# Fitting an antibody Fv to a DUF4258 protein

A surface that mixes charged and nonpolar side chains poses a chemical problem: a binder must cover the nonpolar parts while compensating any charges that it shields from water. This site on a DUF4258 domain-containing protein from Burkholderiales was such a surface, with lysines and arginines lying among aromatic and aliphatic residues. All structures and outcomes described here were computed predictions, and none came from an assay.

Target sequence: MNDANMLRIIRDLAKKTENVFIESHAKKRMRQRNITRTQVYACLLKGVIDESAHENIRGNWKCTLRHHHAGDLIRVTAAIEKDDNGDWIAVVTVF

Starting Fv: VH: QVQLQQSGPELVRPGASVKMSCKASGYTFTDADIHWVKQRPGQALEWIGMIFPELLLTTLNQKFRGKATLNVDKSSNTAYMQLSSLTSEDSAVYYCARYYLYIDYWGQGTTLTVSS VL: DIQMTQSPASLSASVGETVTITCRASENVNDDLTWYQQKQGKSPQLLVYNVNNLAEGVPSRFSGSGSGTQFSLKINSLQPEDFGGYFCQHEYNYLTTFGGGTKLEVK

The two are predicted to dock like this:
């Protein structure tokens, strides 16, 4: 999967909050860095590729997005997960 | 200082709609979410839903789908909730609340009375 | 949906006593648990966030604890201003659920 397709899929999925799951590690990083859910969703919907899409050994595609929000640079590492009900975004970490 | 100023009390008839407001000040409105919460007299808090003002994305409690509609006006730093097809079960105090990293500030509440 | 069971529903205590209010989740909620105080006729106010962090201005006689499915709010040496309502609140990602509340009354 190339970066353009990865980005399009992420932006489409992130239009519904039920398609996005922020993992416990990412939630802890958000608290430590004062990163809000608004900033994470803005990064998913409006961000650009910071680290190119790659497939891990389990077949899940990951990338890192970045987005500037009011002088803050936010990075989100997202994976596309698949289950019997379809695809969804796991927010693996933020920084 | 963060403040959420809600619109005044409403007295309406069954079957009508009502729109209440929540004006935010003391922070950048688009940096945080606005949540809406219902509380009937003597009862627990009930979550209605939330809106991202920056993104205009909403999430509603399934119980309130078709009942509540959430909107914002970024230019006036104001969140709105409309309740439709009102019944006596909708008589309650309605709060807005700010979610920055957790819900930290609450409005003073808007009392809605639905009576025939 | 995650259900929150808060107990007791009401509690009578005297000034100077120590009380504990509990909140149990039907599933593991990690650290996403918050406590609020609500005086009669007033809006809720943040008391404890992320299980055990006191909000600004909250006296140190308040403490939160717990993990997973079991959480507690402890109030040491009750003061007259501590009587009122207490609610736990959980969020699981984008979904928010409140506990049923505890009314703390003077004995």
């Amino acid at each position: 999967m190339n970066d353009a397709n990865m980005l399009r899929i992420i932006r489409d999925l992130a239009k519904k909050t039920e398609n996005v799951f922020i993992e416990s590690h990412a939630k802890k990083r958000m608290r430590q860095r004062n990163i809000t859910r608004t900033q994470v969703y803005a990064c998913l919907l409006k961000g650009v590729i910071d680290e190119s899409a790659h497939e891990n050994i389990r077949g899940n595609w990951k990338c890192t997005l970045r987005h500037h929000h009011a002088g803050d640079l936010i990075r989100v590492t997202a994976a596309i997960e698949k289950d019997d009900n379809g695809d969804w975004i796991a927010v693996v970490t933020v920084f | 200082q963060v403040q959420l100023q809600q619109s005044g009390p409403e007295l309406v008839r069954p079957g009508a709609s009502v729109k209440m407001s929540c004006k935010a000040s003391g922070y950048t409105f688009t940096d945080a979410d606005i949540h809406w919460v219902k509380q009937r007299p003597g009862q627990a808090l009930e979550w209605i839903g939330m809106i991202f003002p920056e993104l205009l994305l909403t999430t509603l409690n399934q119980k309130f789908r078709g009942k509540a509609t959430l909107n914002v006006d970024k230019s006036s730093n104001t969140a709105y909730m409309q309740l439709s097809s009102l019944t006596s079960e909708d008589s309650a105090v309605y709060y807005c609340a700010r979610y920055y990293l957790y819900i930290d500030y609450w409005g003073q509440g808007t009392t809605l009375t639905v009576s025939s | 949906d995650i259900q929150m069971t808060q107990s007791p529903a009401s509690l009578s205590a005297s000034v100077g006593e120590t009380v504990t209010i509990t909140c149990r989740a039907s599933e593991n909620v990690n650290d996403d648990l918050t406590w609020y105080q609500q005086k009669q006729g007033k809006s809720p106010q943040l008391l404890v966030y992320n299980v055990n962090n006191l909000a600004e201005g909250v006296p140190s006689r308040f403490s939160g604890s717990g993990s997973g499915t079991q959480f507690s709010l402890k109030i040491n040496s009750l003061q007259p201003e501590d009587f009122g309502g207490y609610f736990c609140q959980h969020e699981y990602n984008y979904l928010t659920t409140f506990g049923g509340g505890t009314k703390l009354e003077v004995k």

Binder residues are marked VH or VL, and unmarked residues belong to the target. Numbering is sequential along each chain and follows no antibody scheme. Each variant was made from, and compared with, the best design so far, called the incumbent.

## The Arg37 region and its surroundings

The first variant combined VH p.Tyr99Glu with VL p.Asn93Gly and ranked far worse than the starting design. VH Tyr99 had rested against Arg37, while VL Asn93 had touched Phe21 and hydrogen-bonded to the backbone of Val20 and Ile22 and, through its own backbone, to Arg37. The variant could not be placed reliably on the target, and this result alone did not separate the substitutions.

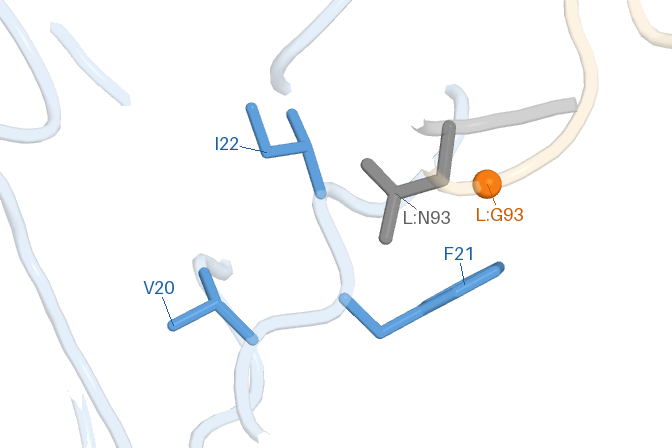
VL p.Asn93Gly is overlaid on the earlier pose near Val20, Phe21 and Ile22, with the old side chain in gray, the new residue in orange and the target in blue. The close-ups each come from a single predicted structure, whose polar contacts are dashed; the description keeps to bonds found in a majority of the models.

Together, VH p.Asp31Ser and VH p.Leu57Gln were predicted to be strongly deleterious. VH Asp31 had only grazed Thr36, Thr38 and His69, and VH Leu57 had lain just within reach of Ala14, Lys15, Tyr41 and Leu45. No dependable binding arrangement emerged, and such light contacts did not explain so large a loss.

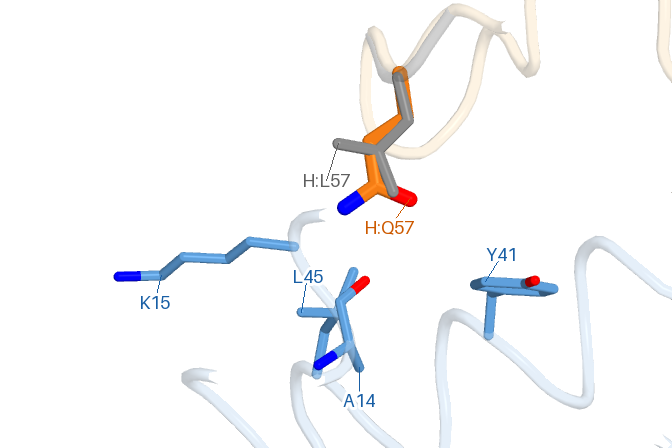
VH p.Leu57Gln is overlaid on the earlier pose beside Ala14, Lys15, Tyr41 and Leu45.

With VH p.Asp33Thr, the Fv was more likely to bind, by the model. The CDR-H1 aspartate had formed a salt bridge with Arg37 and a hydrogen bond to Thr38, whereas threonine merely brushed Thr38. VH His35 also lost its hydrogen bond to Arg37, but VH Leu57 settled against Thr17 and Tyr41. Burying a carboxylate is costly, and because Arg37 already had an acidic partner in VL Glu91, the aspartate may not have repaid that cost. This variant became the incumbent.

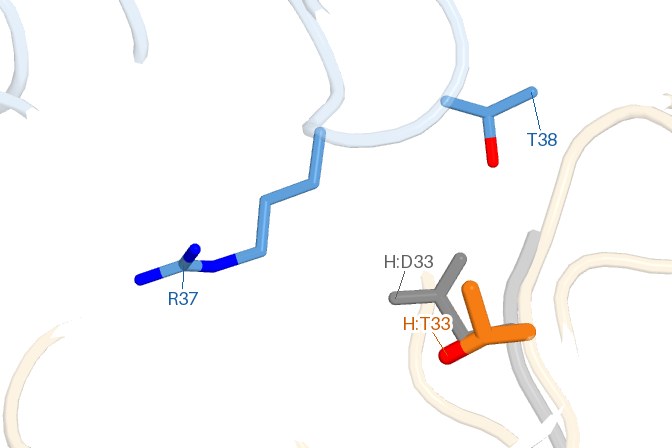
VH p.Asp33Thr is shown with Arg37 and Thr38.

## The light-chain loops near Ser24 and Phe21

VL p.Asn30Ser was predicted to be neutral. The asparagine had hydrogen-bonded to Ser24, while the shorter serine made only glancing contact with Lys27, and VH Leu57 lost its packing against Tyr41. The hydrogen bond probably contributed little, as is common when water can replace a partner. The incumbent was retained.

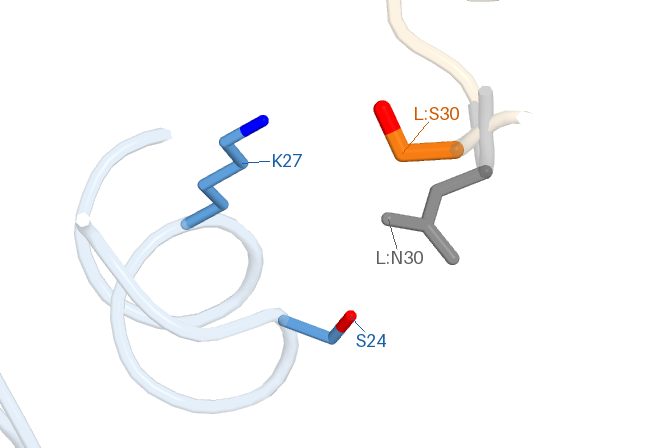
VL p.Asn30Ser is shown with Ser24 and Lys27.

On its own, VL p.Asn93Gly ranked level with the incumbent and was not adopted. Glycine gave up the hydrogen bonds to Val20, Ile22 and Arg37, keeping only faint contact with Phe21 and Arg37, while VH Leu57 exchanged Tyr41 for Leu45. This tolerance pointed to VH p.Tyr99Glu as the likelier cause of the first variant's loss, although the backgrounds differed at VH position 33.

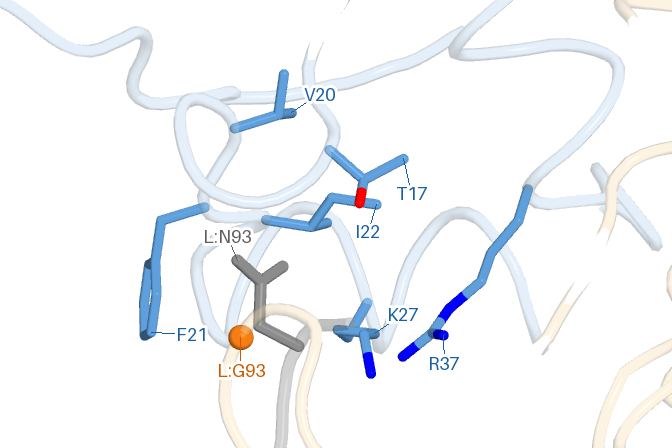
VL p.Asn93Gly is shown with Val20, Phe21, Ile22 and Arg37.

## CDR-H2 and the helix bearing Tyr41

VH p.Leu55Ile left predicted binding essentially unchanged and was not carried forward. Isoleucine covered Tyr41, Ala42 and Leu45 just as leucine had, suggesting that this nonpolar patch accepted either branching pattern.

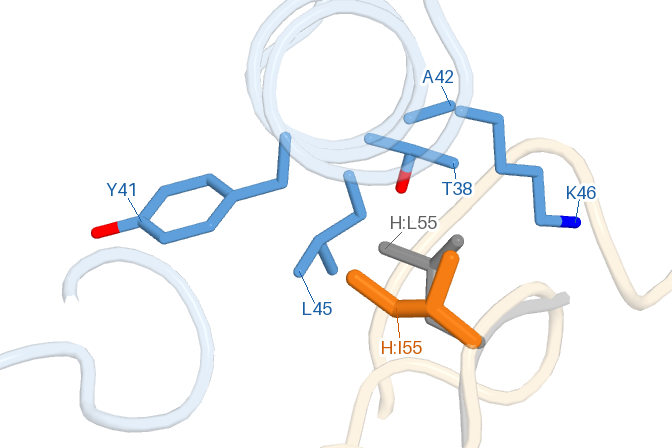
VH p.Leu55Ile is shown with Tyr41, Ala42, Leu45 and their neighbors.

The model also treated VH p.Phe52Tyr as neutral, so the incumbent stood. Either ring lay against Arg37, Thr38 and Tyr41, and VH Leu57 additionally reached Leu45 in the variant. The added hydroxyl apparently found room without supplying any advantage.

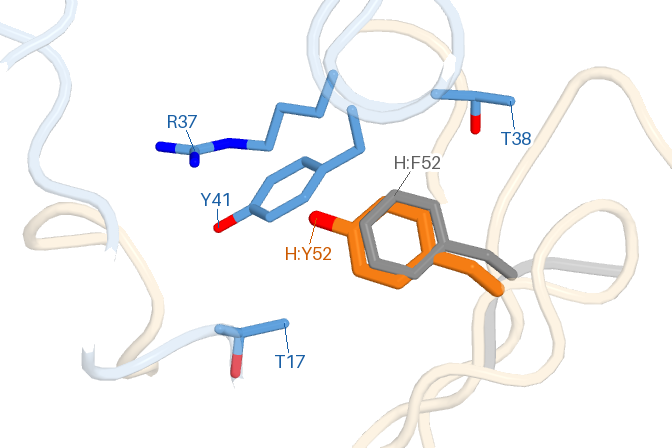
VH p.Phe52Tyr is shown with Thr17, Arg37, Thr38 and Tyr41.

VH p.Leu55Lys was predicted to destabilize the complex greatly. Leucine had covered Tyr41, Ala42 and Leu45, but the lysine variant had no trustworthy placement. A positive charge presumably suited neither this nonpolar patch nor the adjacent Lys46, which would explain why isoleucine was tolerated and lysine was not.

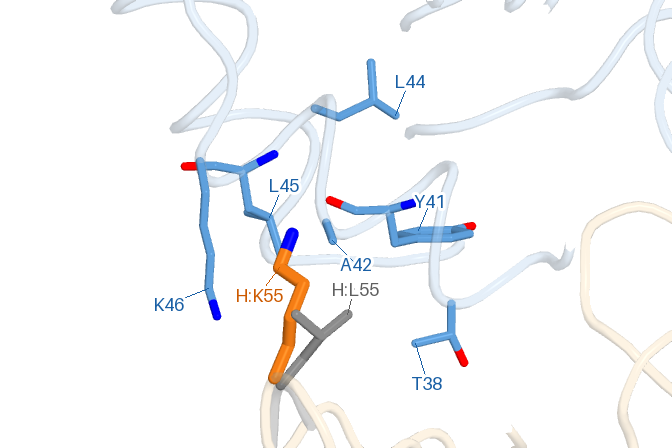
VH p.Leu55Lys is overlaid on the earlier pose near Tyr41, Ala42, Leu45 and Lys46.

A variant carrying VH p.Phe52Val and VL p.Asn93Lys ranked worse. Valine kept Tyr41 but lost the ring's contacts with Arg37 and Thr38, and lysine kept Phe21 without the asparagine's hydrogen bonds. Elsewhere, VH Met50 met Thr17, VH Arg65 paired with Glu18, and VH Leu57 shifted from Tyr41 to Leu45, while VL Tyr92 lost Phe21 and VL Tyr94 lost Thr17. Either the missing ring or the added charge could have been responsible.

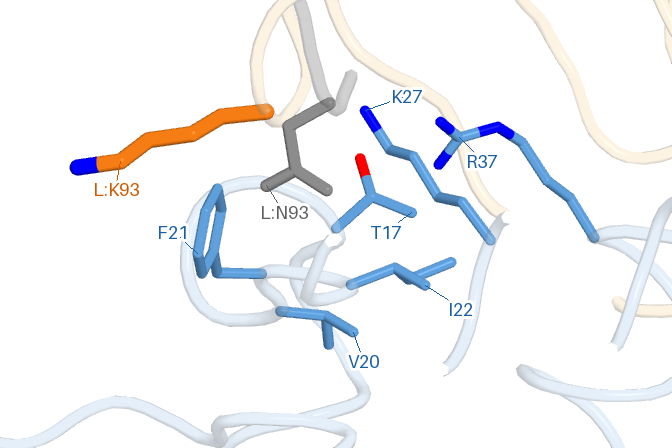
VL p.Asn93Lys is shown with Val20, Phe21, Ile22, Lys27 and Arg37.

## The surfaces around Arg37, Thr17 and Lys27

VH p.Tyr99Ile made the Fv far less likely to bind, by the model. Tyrosine had lain against Arg37, and with isoleucine no reliable complex was obtained. Because an aromatic ring can interact favorably with arginine's flat, charged end, the position probably needed more than hydrophobicity.

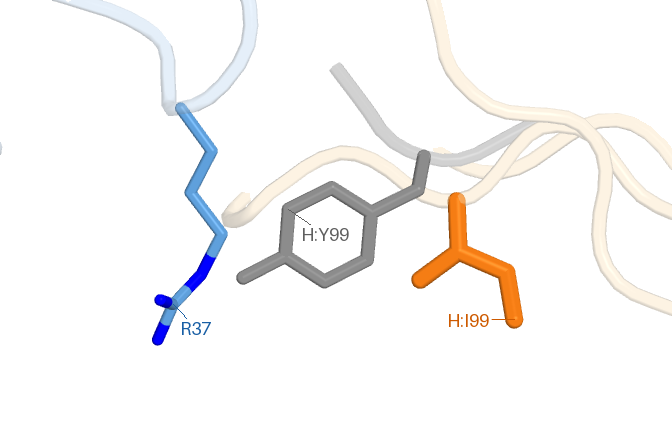
VH p.Tyr99Ile is shown with Arg37.

The pairing of VH p.Phe52Asp with VH p.Leu57Trp was computed to be highly unfavorable. In the incumbent, VH Phe52 contacted Arg37, Thr38 and Tyr41, and VH Leu57 contacted Lys15, Thr17 and Tyr41. The variant's position on the target was uncertain. Aspartate may have put a charge where a ring was needed, or tryptophan may have been too bulky.

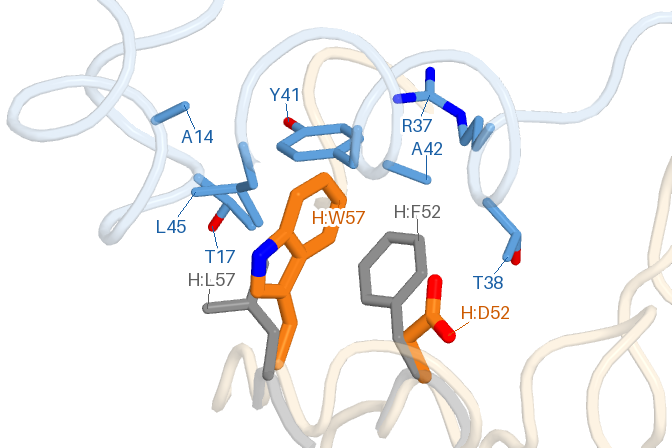
VH p.Phe52Asp and VH p.Leu57Trp are overlaid on the earlier pose near Thr17, Arg37, Thr38, Tyr41 and Leu45.

Introducing VH p.Tyr99Asp alongside VL p.Asp32Gly gave a variant that ranked far worse. The substitutions removed both the ring beside Arg37 and a carboxylate that had formed salt bridges with Lys27 and Arg31, and no credible pose remained. Every variant lacking VH Tyr99 had fared badly, so the separate worth of VL Asp32 stayed unknown.

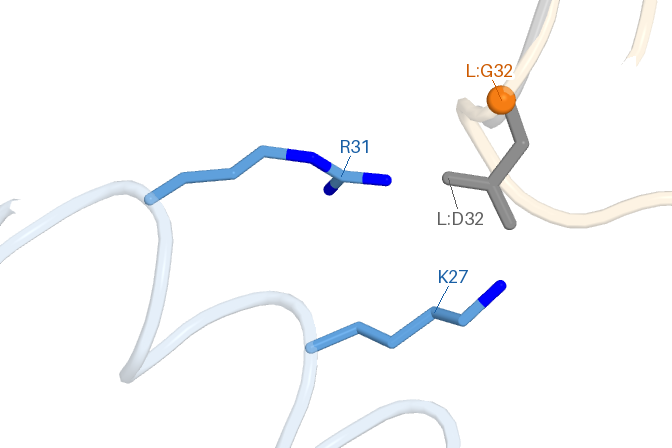
VL p.Asp32Gly is overlaid on the earlier pose beside Lys27 and Arg31.

VH p.Leu57Ala was predicted to be severely deleterious. Where leucine had spanned Lys15, Thr17 and Tyr41, alanine scarcely reached Thr17, and a new contact between VH Phe52 and Thr17 did not compensate. This single substitution suggested that leucine's nonpolar bulk mattered, consistent with the poor ranks of the variants containing glutamine or tryptophan there.

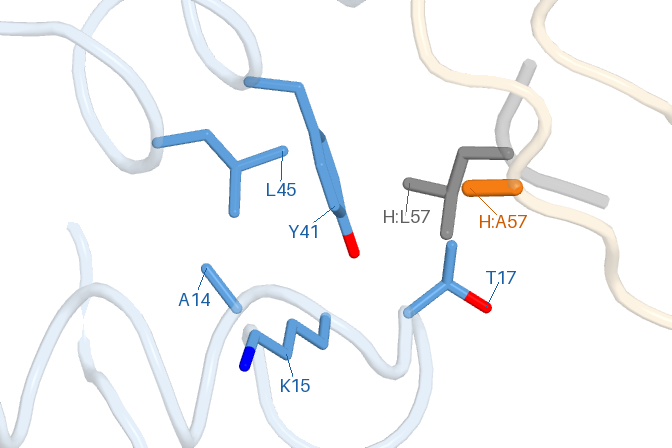
VH p.Leu57Ala is shown with Ala14, Lys15, Thr17, Tyr41 and Leu45.

## Arg31 and the loop from Asn34 to Thr36

VH p.Leu101Met together with VL p.Asn50Tyr was predicted to stabilize the complex. Leucine had contacted Asn34 and Thr36, and the longer, more flexible methionine added Ile35. VL Tyr50 lay against Arg31 as the asparagine had, but offered it an aromatic face. A closer fit to the loop, a better partner for arginine, or both could have produced the gain. Both substitutions passed into the new incumbent.

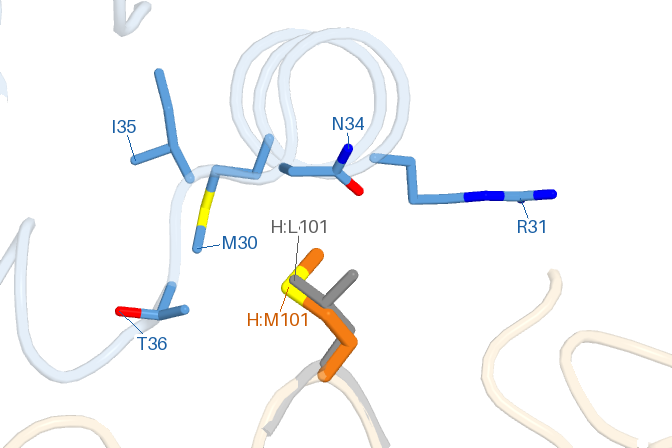
VH p.Leu101Met is shown with Met30, Arg31, Asn34, Ile35 and Thr36.

Against that incumbent, VH p.Tyr100Asp ranked far worse. Tyrosine had pressed against Thr36, which aspartate hardly reached, and VH Met101 lost Thr36 while gaining Arg31. A new salt bridge between VL Glu91 and Lys27 did not offset the change. Uncovering Thr36 and introducing an unpaired charge were both plausible costs.

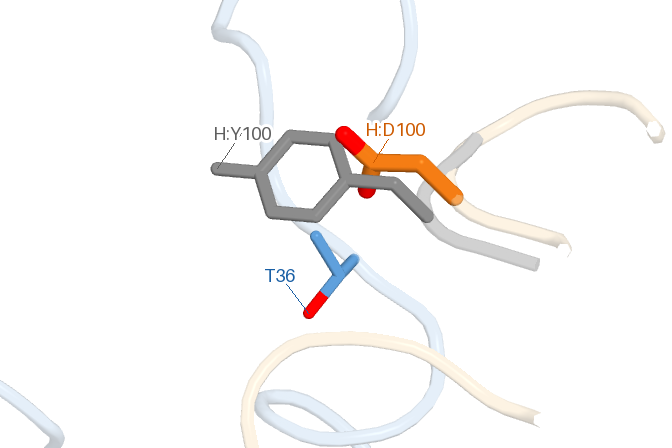
VH p.Tyr100Asp is shown with Thr36.

## The whole interface

The best design overall carried VH p.Asp33Thr, VH p.Leu101Met and VL p.Asn50Tyr, and it ranked better than the starting Fv, with a confidently predicted interface.

Final Fv: VH: QVQLQQSGPELVRPGASVKMSCKASGYTFTDATIHWVKQRPGQALEWIGMIFPELLLTTLNQKFRGKATLNVDKSSNTAYMQLSSLTSEDSAVYYCARYYMYIDYWGQGTTLTVSS VL: DIQMTQSPASLSASVGETVTITCRASENVNDDLTWYQQKQGKSPQLLVYYVNNLAEGVPSRFSGSGSGTQFSLKINSLQPEDFGGYFCQHEYNYLTTFGGGTKLEVK

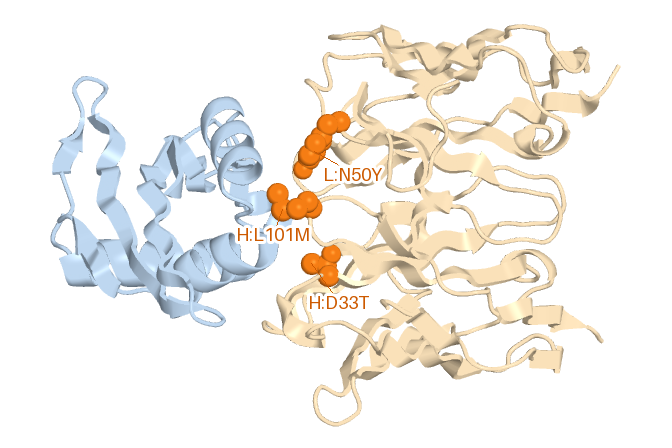
The final complex is shown with the target in pale blue, the binder in pale orange and the side chains that differ from the start as orange spheres.

The predictions favored a binder that covered this target with aromatic and aliphatic side chains. Single substitutions gave the clearest support to tyrosine at VH 99 against Arg37, tyrosine at VH 100 against Thr36, leucine or isoleucine at VH 55 on the Tyr41 helix, and leucine at VH 57 between Thr17 and Tyr41. Phenylalanine and tyrosine served equally at VH 52, threonine was preferred to aspartate at VH 33, and VH Met101 and VL Tyr50 were favored as a pair.

Around these positions, VH Glu54 paired with Lys46, VL Asp31 with Arg31, VL Asp32 with Lys27 and VL Glu91 with Arg37, although none was tested alone. The hydrogen bonds of VL Asn30 and VL Asn93 appeared individually dispensable. The predictions argued against trimming VH Leu57, placing lysine on the nonpolar helical patch, or trading the contacting rings for acids simply because the target presented positive charges.